# Mutating an antibody Fv against a UPF0033 domain protein

The target is a bacterial UPF0033 domain-containing protein. The site spans helices and neighbouring strands and loops, mixing prolines and aromatic side chains with polar and charged groups.

Target sequence: MNTVLDKDVLEESERKFRAQEVDKELNLKGKVCPYTFIESMLALEDMEIGDVLRVIVDYPPAVCDVPKSLKNEGYEILDVRPVNETDWAILVKNTEFK

Starting Fv: VH: EVKLHQSGAELVNPGASVKISCKAPGYTSIVNLFEWVKQRPGHGLEWIGEIEDSLNYINYNEKFKDKATFTADTSSNTAYMQLSSLTSDDSAVYYCAKDSFDYWGQGTTVTVSS VL: DIELTQSPSSMYASLGERVTITCKASQDVEGSVNWFQQKPGKSPKTLIYHASFLQDGVPSRFSGSGSGQDYSLIISSLEFEDMGIYYCLQQGKKLSTFGGGTKLELK

Predicted starting complex, target first:
Amino acid sequence: MNTVLDKDVLEESERKFRAQEVDKELNLKGKVCPYTFIESMLALEDMEIGDVLRVIVDYPPAVCDVPKSLKNEGYEILDVRPVNETDWAILVKNTEFK
Amino acid sequence: EVKLHQSGAELVNPGASVKISCKAPGYTSIVNLFEWVKQRPGHGLEWIGEIEDSLNYINYNEKFKDKATFTADTSSNTAYMQLSSLTSDDSAVYYCAKDSFDYWGQGTTVTVSS
Amino acid sequence: DIELTQSPSSMYASLGERVTITCKASQDVEGSVNWFQQKPGKSPKTLIYHASFLQDGVPSRFSGSGSGQDYSLIISSLEFEDMGIYYCLQQGKKLSTFGGGTKLELK
């Protein structure tokens, strides 16, 4: 069973994705390690404290590695969810604890 | 501590195939990425590849693309690796890992004999 | 293909000693290096990811550093439980490559 891609679960995740309020969206489809993390950091450095970045990835290792690495840098991970059958959204708050 | 459970040791003839299972006890992450690693006796670690079946994502180390085949059973949260056309060079301990190596299985010893 | 060369291939050290193990990549890997510990008869365990980030549950005496092609794992004060084999791994361009390993023995 594909628990993440059940049609009902995916439809609910897509609805929550569309309802997200973000200050910037960063499309990293086609990118792989380490660039998914590096580009996320660069985007956050250009943003105001408290701003919300949404990062879109289609490389499965990045779905694990990017939130883990951003947390280590002091950023807050608000949400990680599938957007469709291939893409994931990572929602990050630009905090001042870095 | 989350541990992955792998199937038991295999003693097989040259030319045969073997299928190793790796079960994650319940869902432990937001993604279901499995890694496979080979370790021959007295040798280091060698990356075989990775699979995320919910995204139809499979990535093989080129060295192993004709040796290993990855599958998964989503209902049981289990990944499988089949090794084909076995030779003595395939005798090794095979490890699975999950979520970019956050969790490791206990290893499965495969011995190819005459 | 990227090759990783670990140095030394084996070493021994005393309890309380500072230990440094190095990993040199054949090309710039931009910090995409992980470190693992494998104790005798056990599965590997992740210590460090992204060159310098400590995995949860790993003692703070472990640290990692490096950039470009040159990376190091450091044990600030060696403990008995730290004996084993240490591996580096690079991840990039959808290929993961392990170094050859460094066996750490107690003097």
């Amino acid at each position: 069973m594909n628990t993440v891609l059940d049609k009902d679960v995916l439809e609910e995740s897509e609805r929550k994705f569309r309802a997200q309020e973000v200050d910037k969206e960063l499309n990293l489809k086609g990118k792989v390690c380490p660039y998914t993390f590096i580009e996320s950091m660069l985007a956050l450095e250009d943003m105001e404290i408290g701003d919300v970045l949404r990062v879109i990835v289609d490389y499965p290792p990045a779905v694990c590695d990017v939130p883990k690495s951003l947390k280590n840098e002091g950023y807050e991970i608000l949400d990680v969810r599938p957007v469709n059958e291939t893409d994931w959204a990572i929602l990050v708050k630009n905090t001042e604890f870095k | 501590e989350v541990k992955l459970h792998q199937s038991g040791a295999e003693l097989v003839n040259p030319g045969a195939s073997v299928k190793i299972s790796c079960k994650a006890p319940g869902y432990t992450s937001i993604v279901n990425l499995f890694e496979w690693v080979k370790q021959r006796p007295g040798h280091g670690l060698e990356w075989i590849g990775e699979i995320e079946d919910s995204l139809n994502y499979i990535n093989y180390n080129e060295k192993f693309k004709d040796k290993a085949t990855f599958t998964a059973d989503t209902s049981s949260n289990t990944a499988y690796m089949q090794l084909s056309s076995l030779t003595s060079d395939d005798s090794a301990v095979y490890y699975c890992a999950k979520d970019s190596f956050d969790y490791w299985g206990q290893g499965t010893t495969v011995t190819v004999s005459s | 293909d990227i090759e990783l060369t670990q140095s030394p291939s084996s070493m021994y050290a005393s309890l309380g000693e500072r230990v440094t193990i190095t990993c040199k990549a054949s090309q710039d890997v931009e910090g995409s290096v992980n470190w693992f510990q494998q104790k005798p008869g056990k599965s590997p365990k992740t210590l460090i990811y992204h060159a310098s980030f400590l995995q949860d549950g790993v003692p703070s005496r472990f640290s990692g550093s490096g950039s470009g092609q040159d990376y190091s794992l450091i044990i600030s004060s060696l403990e008995f439980e730290d004996m084993g084999i240490y591996y580096c791994l690079q991840q990039g361009k959808k290929l993961s490559t392990f170094g050859g390993g460094t066996k750490l023995e107690l003097k």

All structures and binding effects described here are computed, and none has been measured. Binder residues carry H: for the heavy chain or L: for the light chain, target residues have no prefix, and numbering is sequential along each chain. Each round makes one mutation in the parent, the best design so far, and only an improvement replaces that parent.

## 1. What does asparagine in place of L:Lys94 do?

The predicted effect is negative. In the parent, this CDR-L3 lysine lies against Val32 and Tyr59, two target loop residues. Its long hydrocarbon stem probably supplies packing that a short, polar asparagine cannot, though the mutant's placement is too uncertain to confirm this.

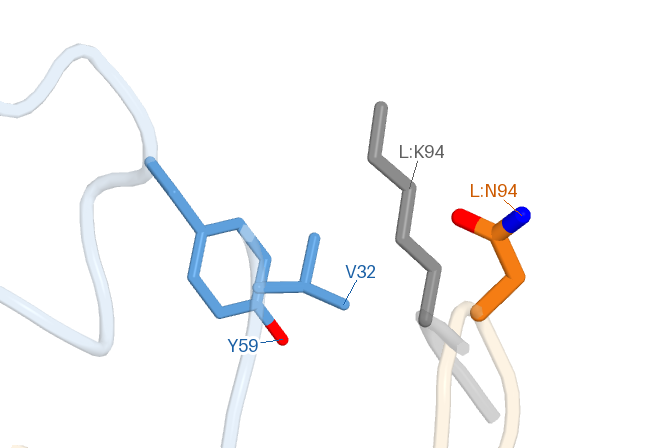
Asparagine (new, orange) in place of L:Lys94 (old, gray), with target residues Val32 and Tyr59 in blue. Throughout, dashed lines are the polar contacts of just the one model drawn; the text counts only contacts that most of the models share.

## 2. How does proline in place of H:Leu33 fare?

It is predicted to be severely damaging. The CDR-H1 leucine rests on Pro61, whereas the mutant has no reliable docking arrangement. Proline has less nonpolar reach and restricts the backbone, so it may both lose that contact and distort the loop.

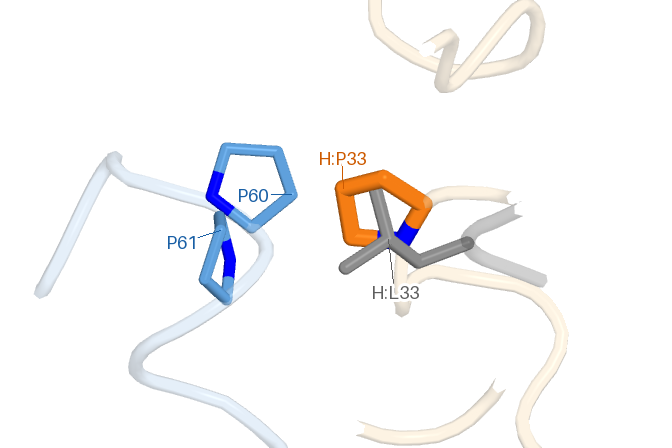
Proline in place of H:Leu33, overlaid on the parent's pose, with target Pro60 and Pro61.

## 3. What follows from alanine in place of H:Ser100?

This mutation is expected to enhance affinity, and it is carried forward. The CDR-H3 serine only grazes Pro61 and Cys64, and alanine makes no lasting target contact. The gains appear elsewhere: L:Lys93 forms a backbone-to-backbone hydrogen bond with Cys33 and packs against Tyr35. Removing a poorly satisfied hydroxyl may let the neighbouring loops settle more favorably.

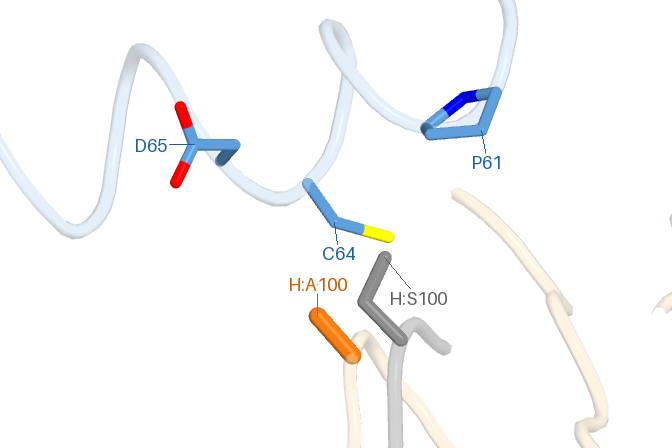
Alanine in place of H:Ser100, with target Pro61, Cys64 and Asp65.

## 4. What is the effect of tyrosine in place of L:Glu30?

It is predicted to be very harmful. The CDR-L1 glutamate both hydrogen-bonds to Tyr35 and lies against it, while the mutant cannot be placed with confidence. A carboxylate is a good acceptor for a tyrosine hydroxyl, and a bulky neutral ring probably cannot reproduce that arrangement.

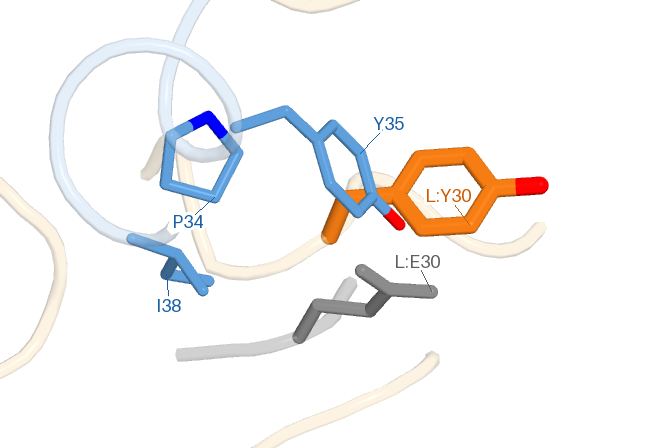
Tyrosine in place of L:Glu30, with target Pro34, Tyr35 and Ile38.

## 5. How does leucine in place of H:Ile30 compare?

It is predicted to be tolerated, with no clear gain, so isoleucine stays. This CDR-H1 side chain contacts Val80 and Trp88 in the parent. Leucine keeps Trp88 and trades Val80 for Pro82, suggesting that this nonpolar strand surface accepts either isomer.

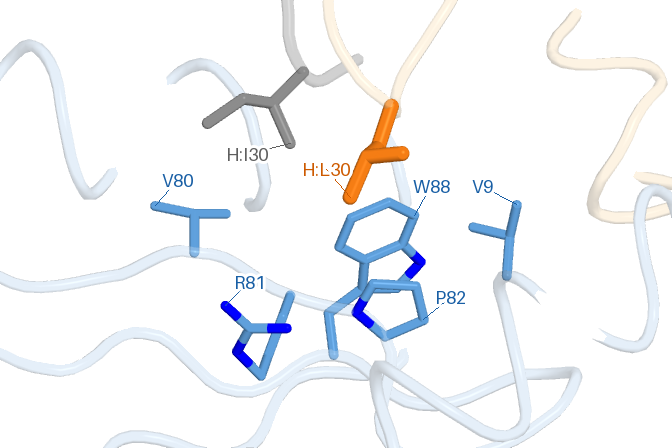
Leucine in place of H:Ile30, with target residues including Val80, Pro82 and Trp88.

## 6. What happens with glycine in place of H:Ser54?

The change is expected to reduce affinity. The CDR-H2 serine just brushes Leu5, and glycine makes similarly faint contact with Thr3, Val4 and Leu5. These contacts explain little, but losing the side chain may leave the loop too flexible.

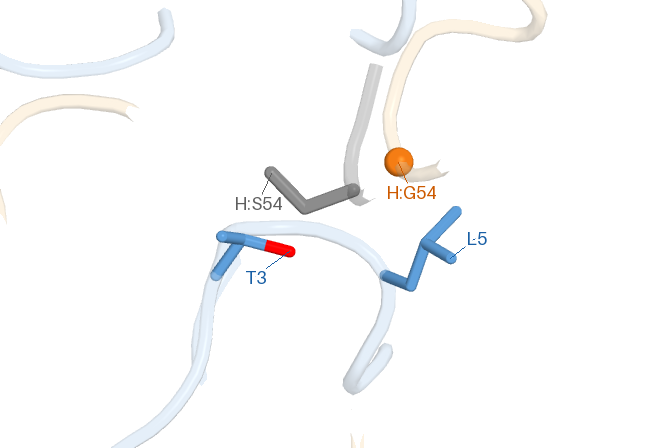
Glycine in place of H:Ser54, with target Thr3 and Leu5.

## 7. What does serine in place of L:Gly92 do?

The predicted effect is neutral, and the parent stands. In CDR-L3, glycine skims Cys33, while serine skims both Cys33 and Pro34. The adjacent L:Lys93 loses its packing against Tyr35, which suggests that this contact alone is not decisive.

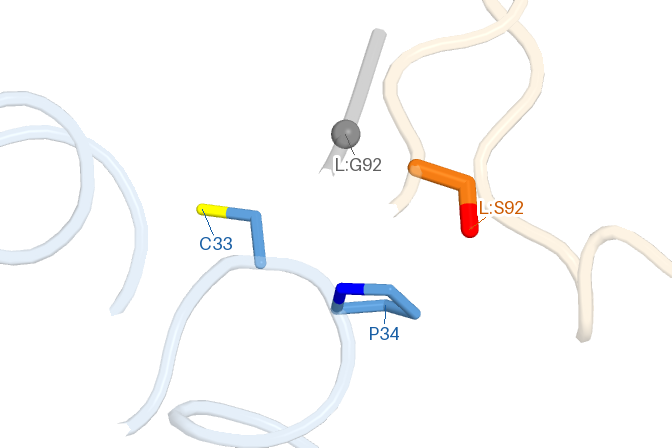
Serine in place of L:Gly92, with target Cys33 and Pro34.

## 8. How does the design respond to glycine in place of L:Tyr49?

The predicted effect is strongly negative. Although it belongs to the framework, this tyrosine presses against the helical residues Lys68 and Asn72. Without it, no dependable model of the complex emerges. Glycine presumably leaves a gap where the ring supports those side chains.

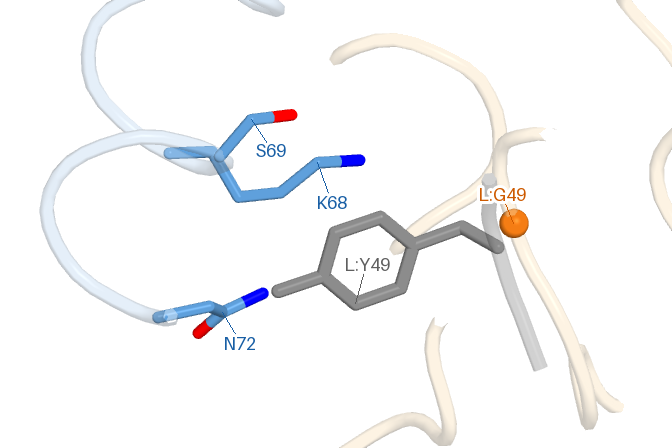
Glycine in place of L:Tyr49, with target Lys68, Ser69 and Asn72.

## 9. What comes of tryptophan in place of L:Gln55?

It is expected to reduce affinity sharply. The CDR-L2 glutamine hydrogen-bonds to Lys68, and the mutant's position on the target is unresolved. Tryptophan lacks the amide oxygen that can accept a bond from lysine, and its bulk may also crowd the site.

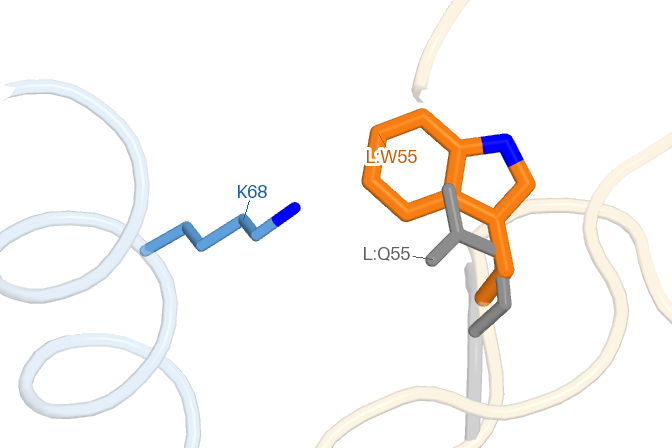
Tryptophan in place of L:Gln55, with target Lys68.

## 10. How does alanine in place of H:Val31 fare?

This mutation is predicted to be harmful. The CDR-H1 valine touches Val63, Cys64 and Trp88, but alanine reaches only Val63. L:Lys93 also loses its backbone bond to Cys33 and its contact with Tyr35. Valine's branches seem to fill a nonpolar patch and help seat the whole Fv.

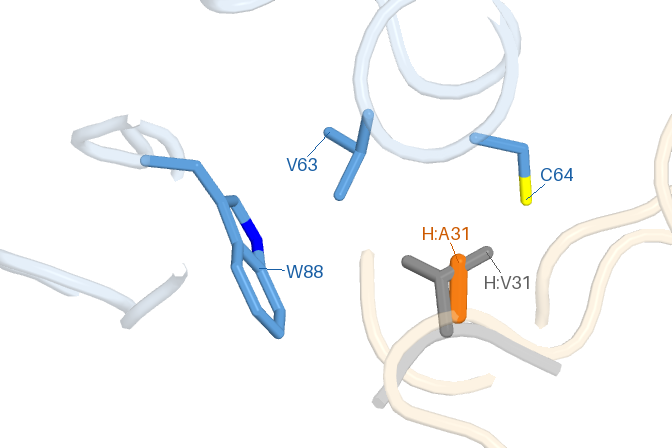
Alanine in place of H:Val31, with target Val63, Cys64 and Trp88.

## 11. What is the effect of valine in place of L:Phe53?

Valine is predicted to be highly damaging. The CDR-L2 phenylalanine spreads across Phe37, Ser69, Asn72 and Glu73, all in helices. The mutant yields no trustworthy contacts to compare, but a small branched side chain is unlikely to cover the same area as a flat ring.

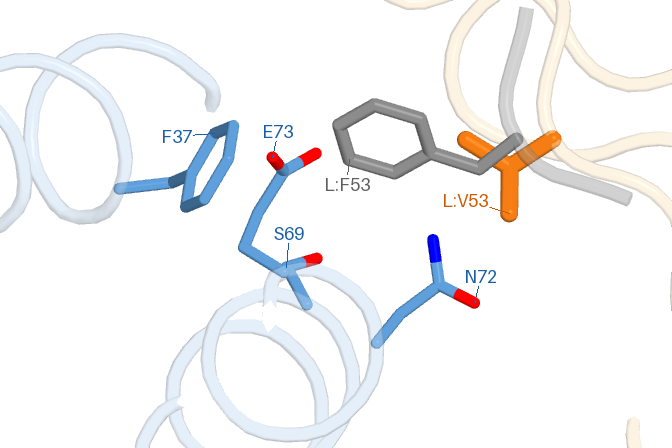
Valine in place of L:Phe53, with target Phe37, Ser69, Asn72 and Glu73.

## 12. What happens with isoleucine in place of L:Leu54?

The swap is predicted to be harmless but brings no clear benefit, so it is not kept. Either residue makes only glancing contact with Asn72. This CDR-L2 position appears peripheral, and the exchange preserves size and hydrophobicity.

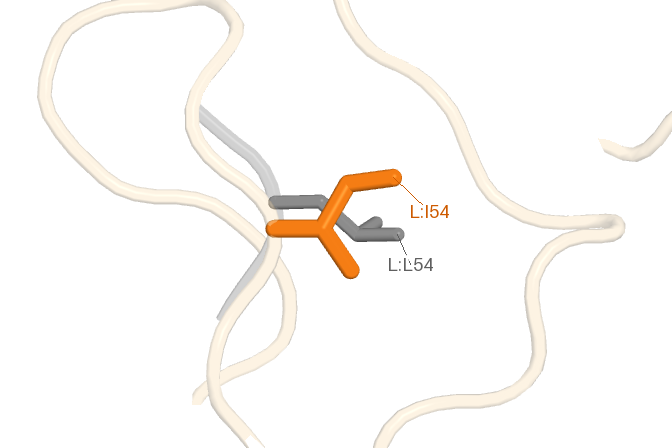
Isoleucine in place of L:Leu54, with no target residue close enough to be drawn.

## 13. How does aspartate in place of H:Glu52 compare?

It is expected to reduce affinity greatly. The CDR-H2 glutamate sits against Pro60, whereas the aspartate mutant finds no convincing binding position. Both carry a negative charge, so the likely difference is the reach and packing provided by glutamate's extra methylene group.

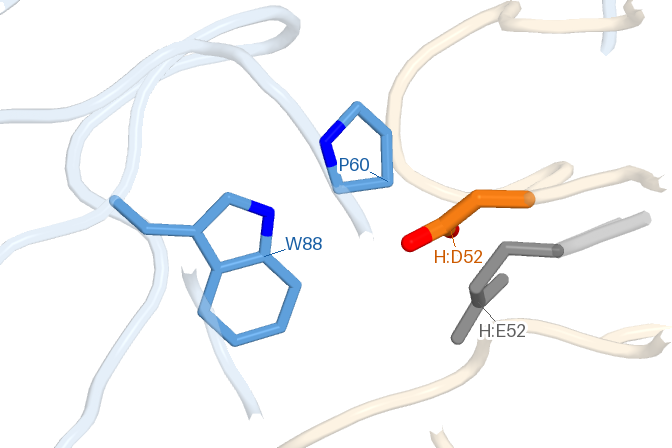
Aspartate in place of H:Glu52, with target Pro60 and Trp88.

## 14. What follows from isoleucine in place of H:Asp99?

Here the predicted effect is strongly negative. The CDR-H3 aspartate contacts Cys64, and how the mutant would dock is unclear. That contact alone does not explain so large a loss. The small charged side chain may support a loop shape that branched, nonpolar isoleucine disrupts.

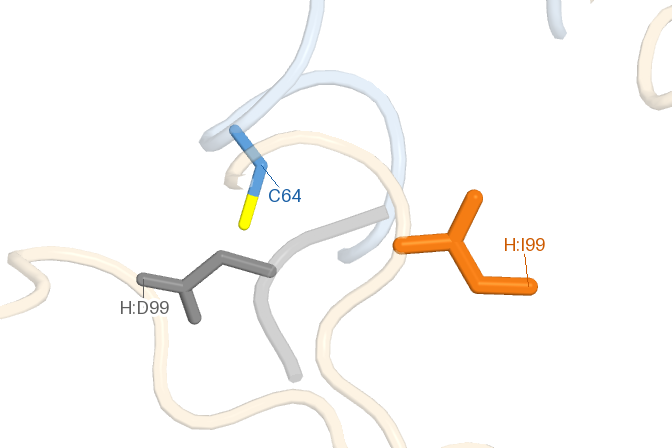
Isoleucine in place of H:Asp99, overlaid on the parent's pose, with target Cys64.

## 15. What does isoleucine in place of H:Ser54 do?

It is predicted to be highly advantageous, and the mutant becomes the parent. Serine grazes Leu5, and isoleucine only grazes Leu5 and Pro82, but the Fv shifts on the target. H:Ile30 exchanges its packing against Trp88 for a backbone hydrogen bond to it. H:Leu33 gains contact with Pro60 and H:Glu52 with Trp88, while H:Leu55 leaves Pro60 and H:Tyr57 leaves Pro61.

Since glycine here is predicted to be harmful, a larger, more conformationally restricted residue may steady CDR-H2 and favor a better overall fit.

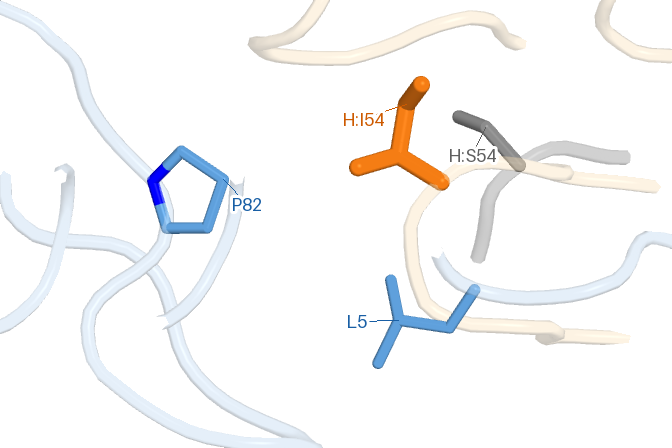
Isoleucine in place of H:Ser54, with target Leu5 and Pro82.

## 16. How does isoleucine in place of L:Val29 fare?

The mutation is predicted to be helpful and is retained. Both residues make only marginal contact with Pro34, and elsewhere H:Thr74 loses contact with Thr3. The contacts do not account for the gain, though the added carbon might improve packing beneath CDR-L1, where this residue sits.

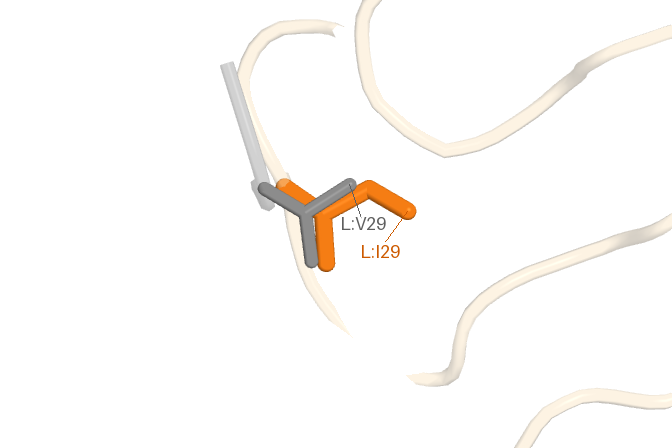
Isoleucine in place of L:Val29, with no target residue near enough to be shown.

## The resulting design

The best design carries H:Ala100, H:Ile54 and L:Ile29. It is predicted to bind far better than the starting Fv, and its interface is modelled with confidence.

Final Fv: VH: EVKLHQSGAELVNPGASVKISCKAPGYTSIVNLFEWVKQRPGHGLEWIGEIEDILNYINYNEKFKDKATFTADTSSNTAYMQLSSLTSDDSAVYYCAKDAFDYWGQGTTVTVSS VL: DIELTQSPSSMYASLGERVTITCKASQDIEGSVNWFQQKPGKSPKTLIYHASFLQDGVPSRFSGSGSGQDYSLIISSLEFEDMGIYYCLQQGKKLSTFGGGTKLELK

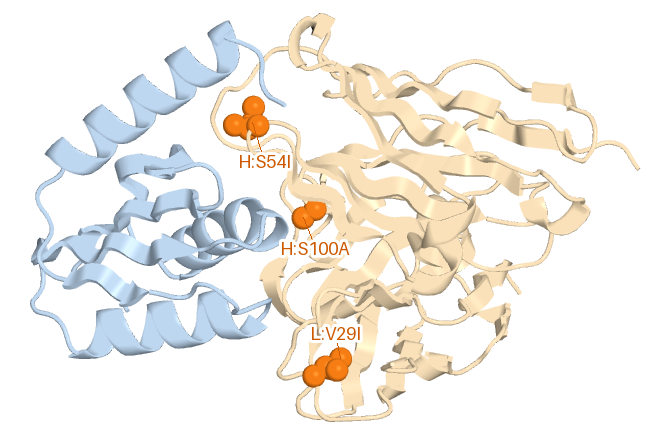
The whole final complex, with the target pale blue, the binder pale orange and side chains that differ from the start as orange spheres.

## What does this target want from a binder?

On the heavy chain, the predictions favor aliphatic side chains large enough to cover the nonpolar surface formed by Pro60, Pro61, Val63, Cys64, Val80 and Trp88. H:Val31 and H:Leu33 do this alongside H:Ile30, where leucine is also tolerated. They also favor the longer acid at H:Glu52 and keeping H:Asp99 beside Cys64. In the final model, H:Leu55 lies against Pro82 and the stretch from Glu85 to Trp88, and H:Asn56 hydrogen-bonds to Asn2, though neither position is tested.

On the light chain, they favor aromatic rings at L:Tyr49 and L:Phe53 against the helices, a carboxylate at L:Glu30 beside Tyr35, and a long side chain at L:Lys94. The target's Lys68 appears to want polar partners, with a hydrogen bond to L:Gln55 and an untested salt bridge to H:Asp102.

The predicted gains come from more hydrophobic residues at positions with little direct target contact: H:Ala100, H:Ile54 and L:Ile29. The predictions argue against shortening the main packing side chains, replacing polar interface residues with bulky or nonpolar ones, and putting proline at H:33 or glycine at H:54.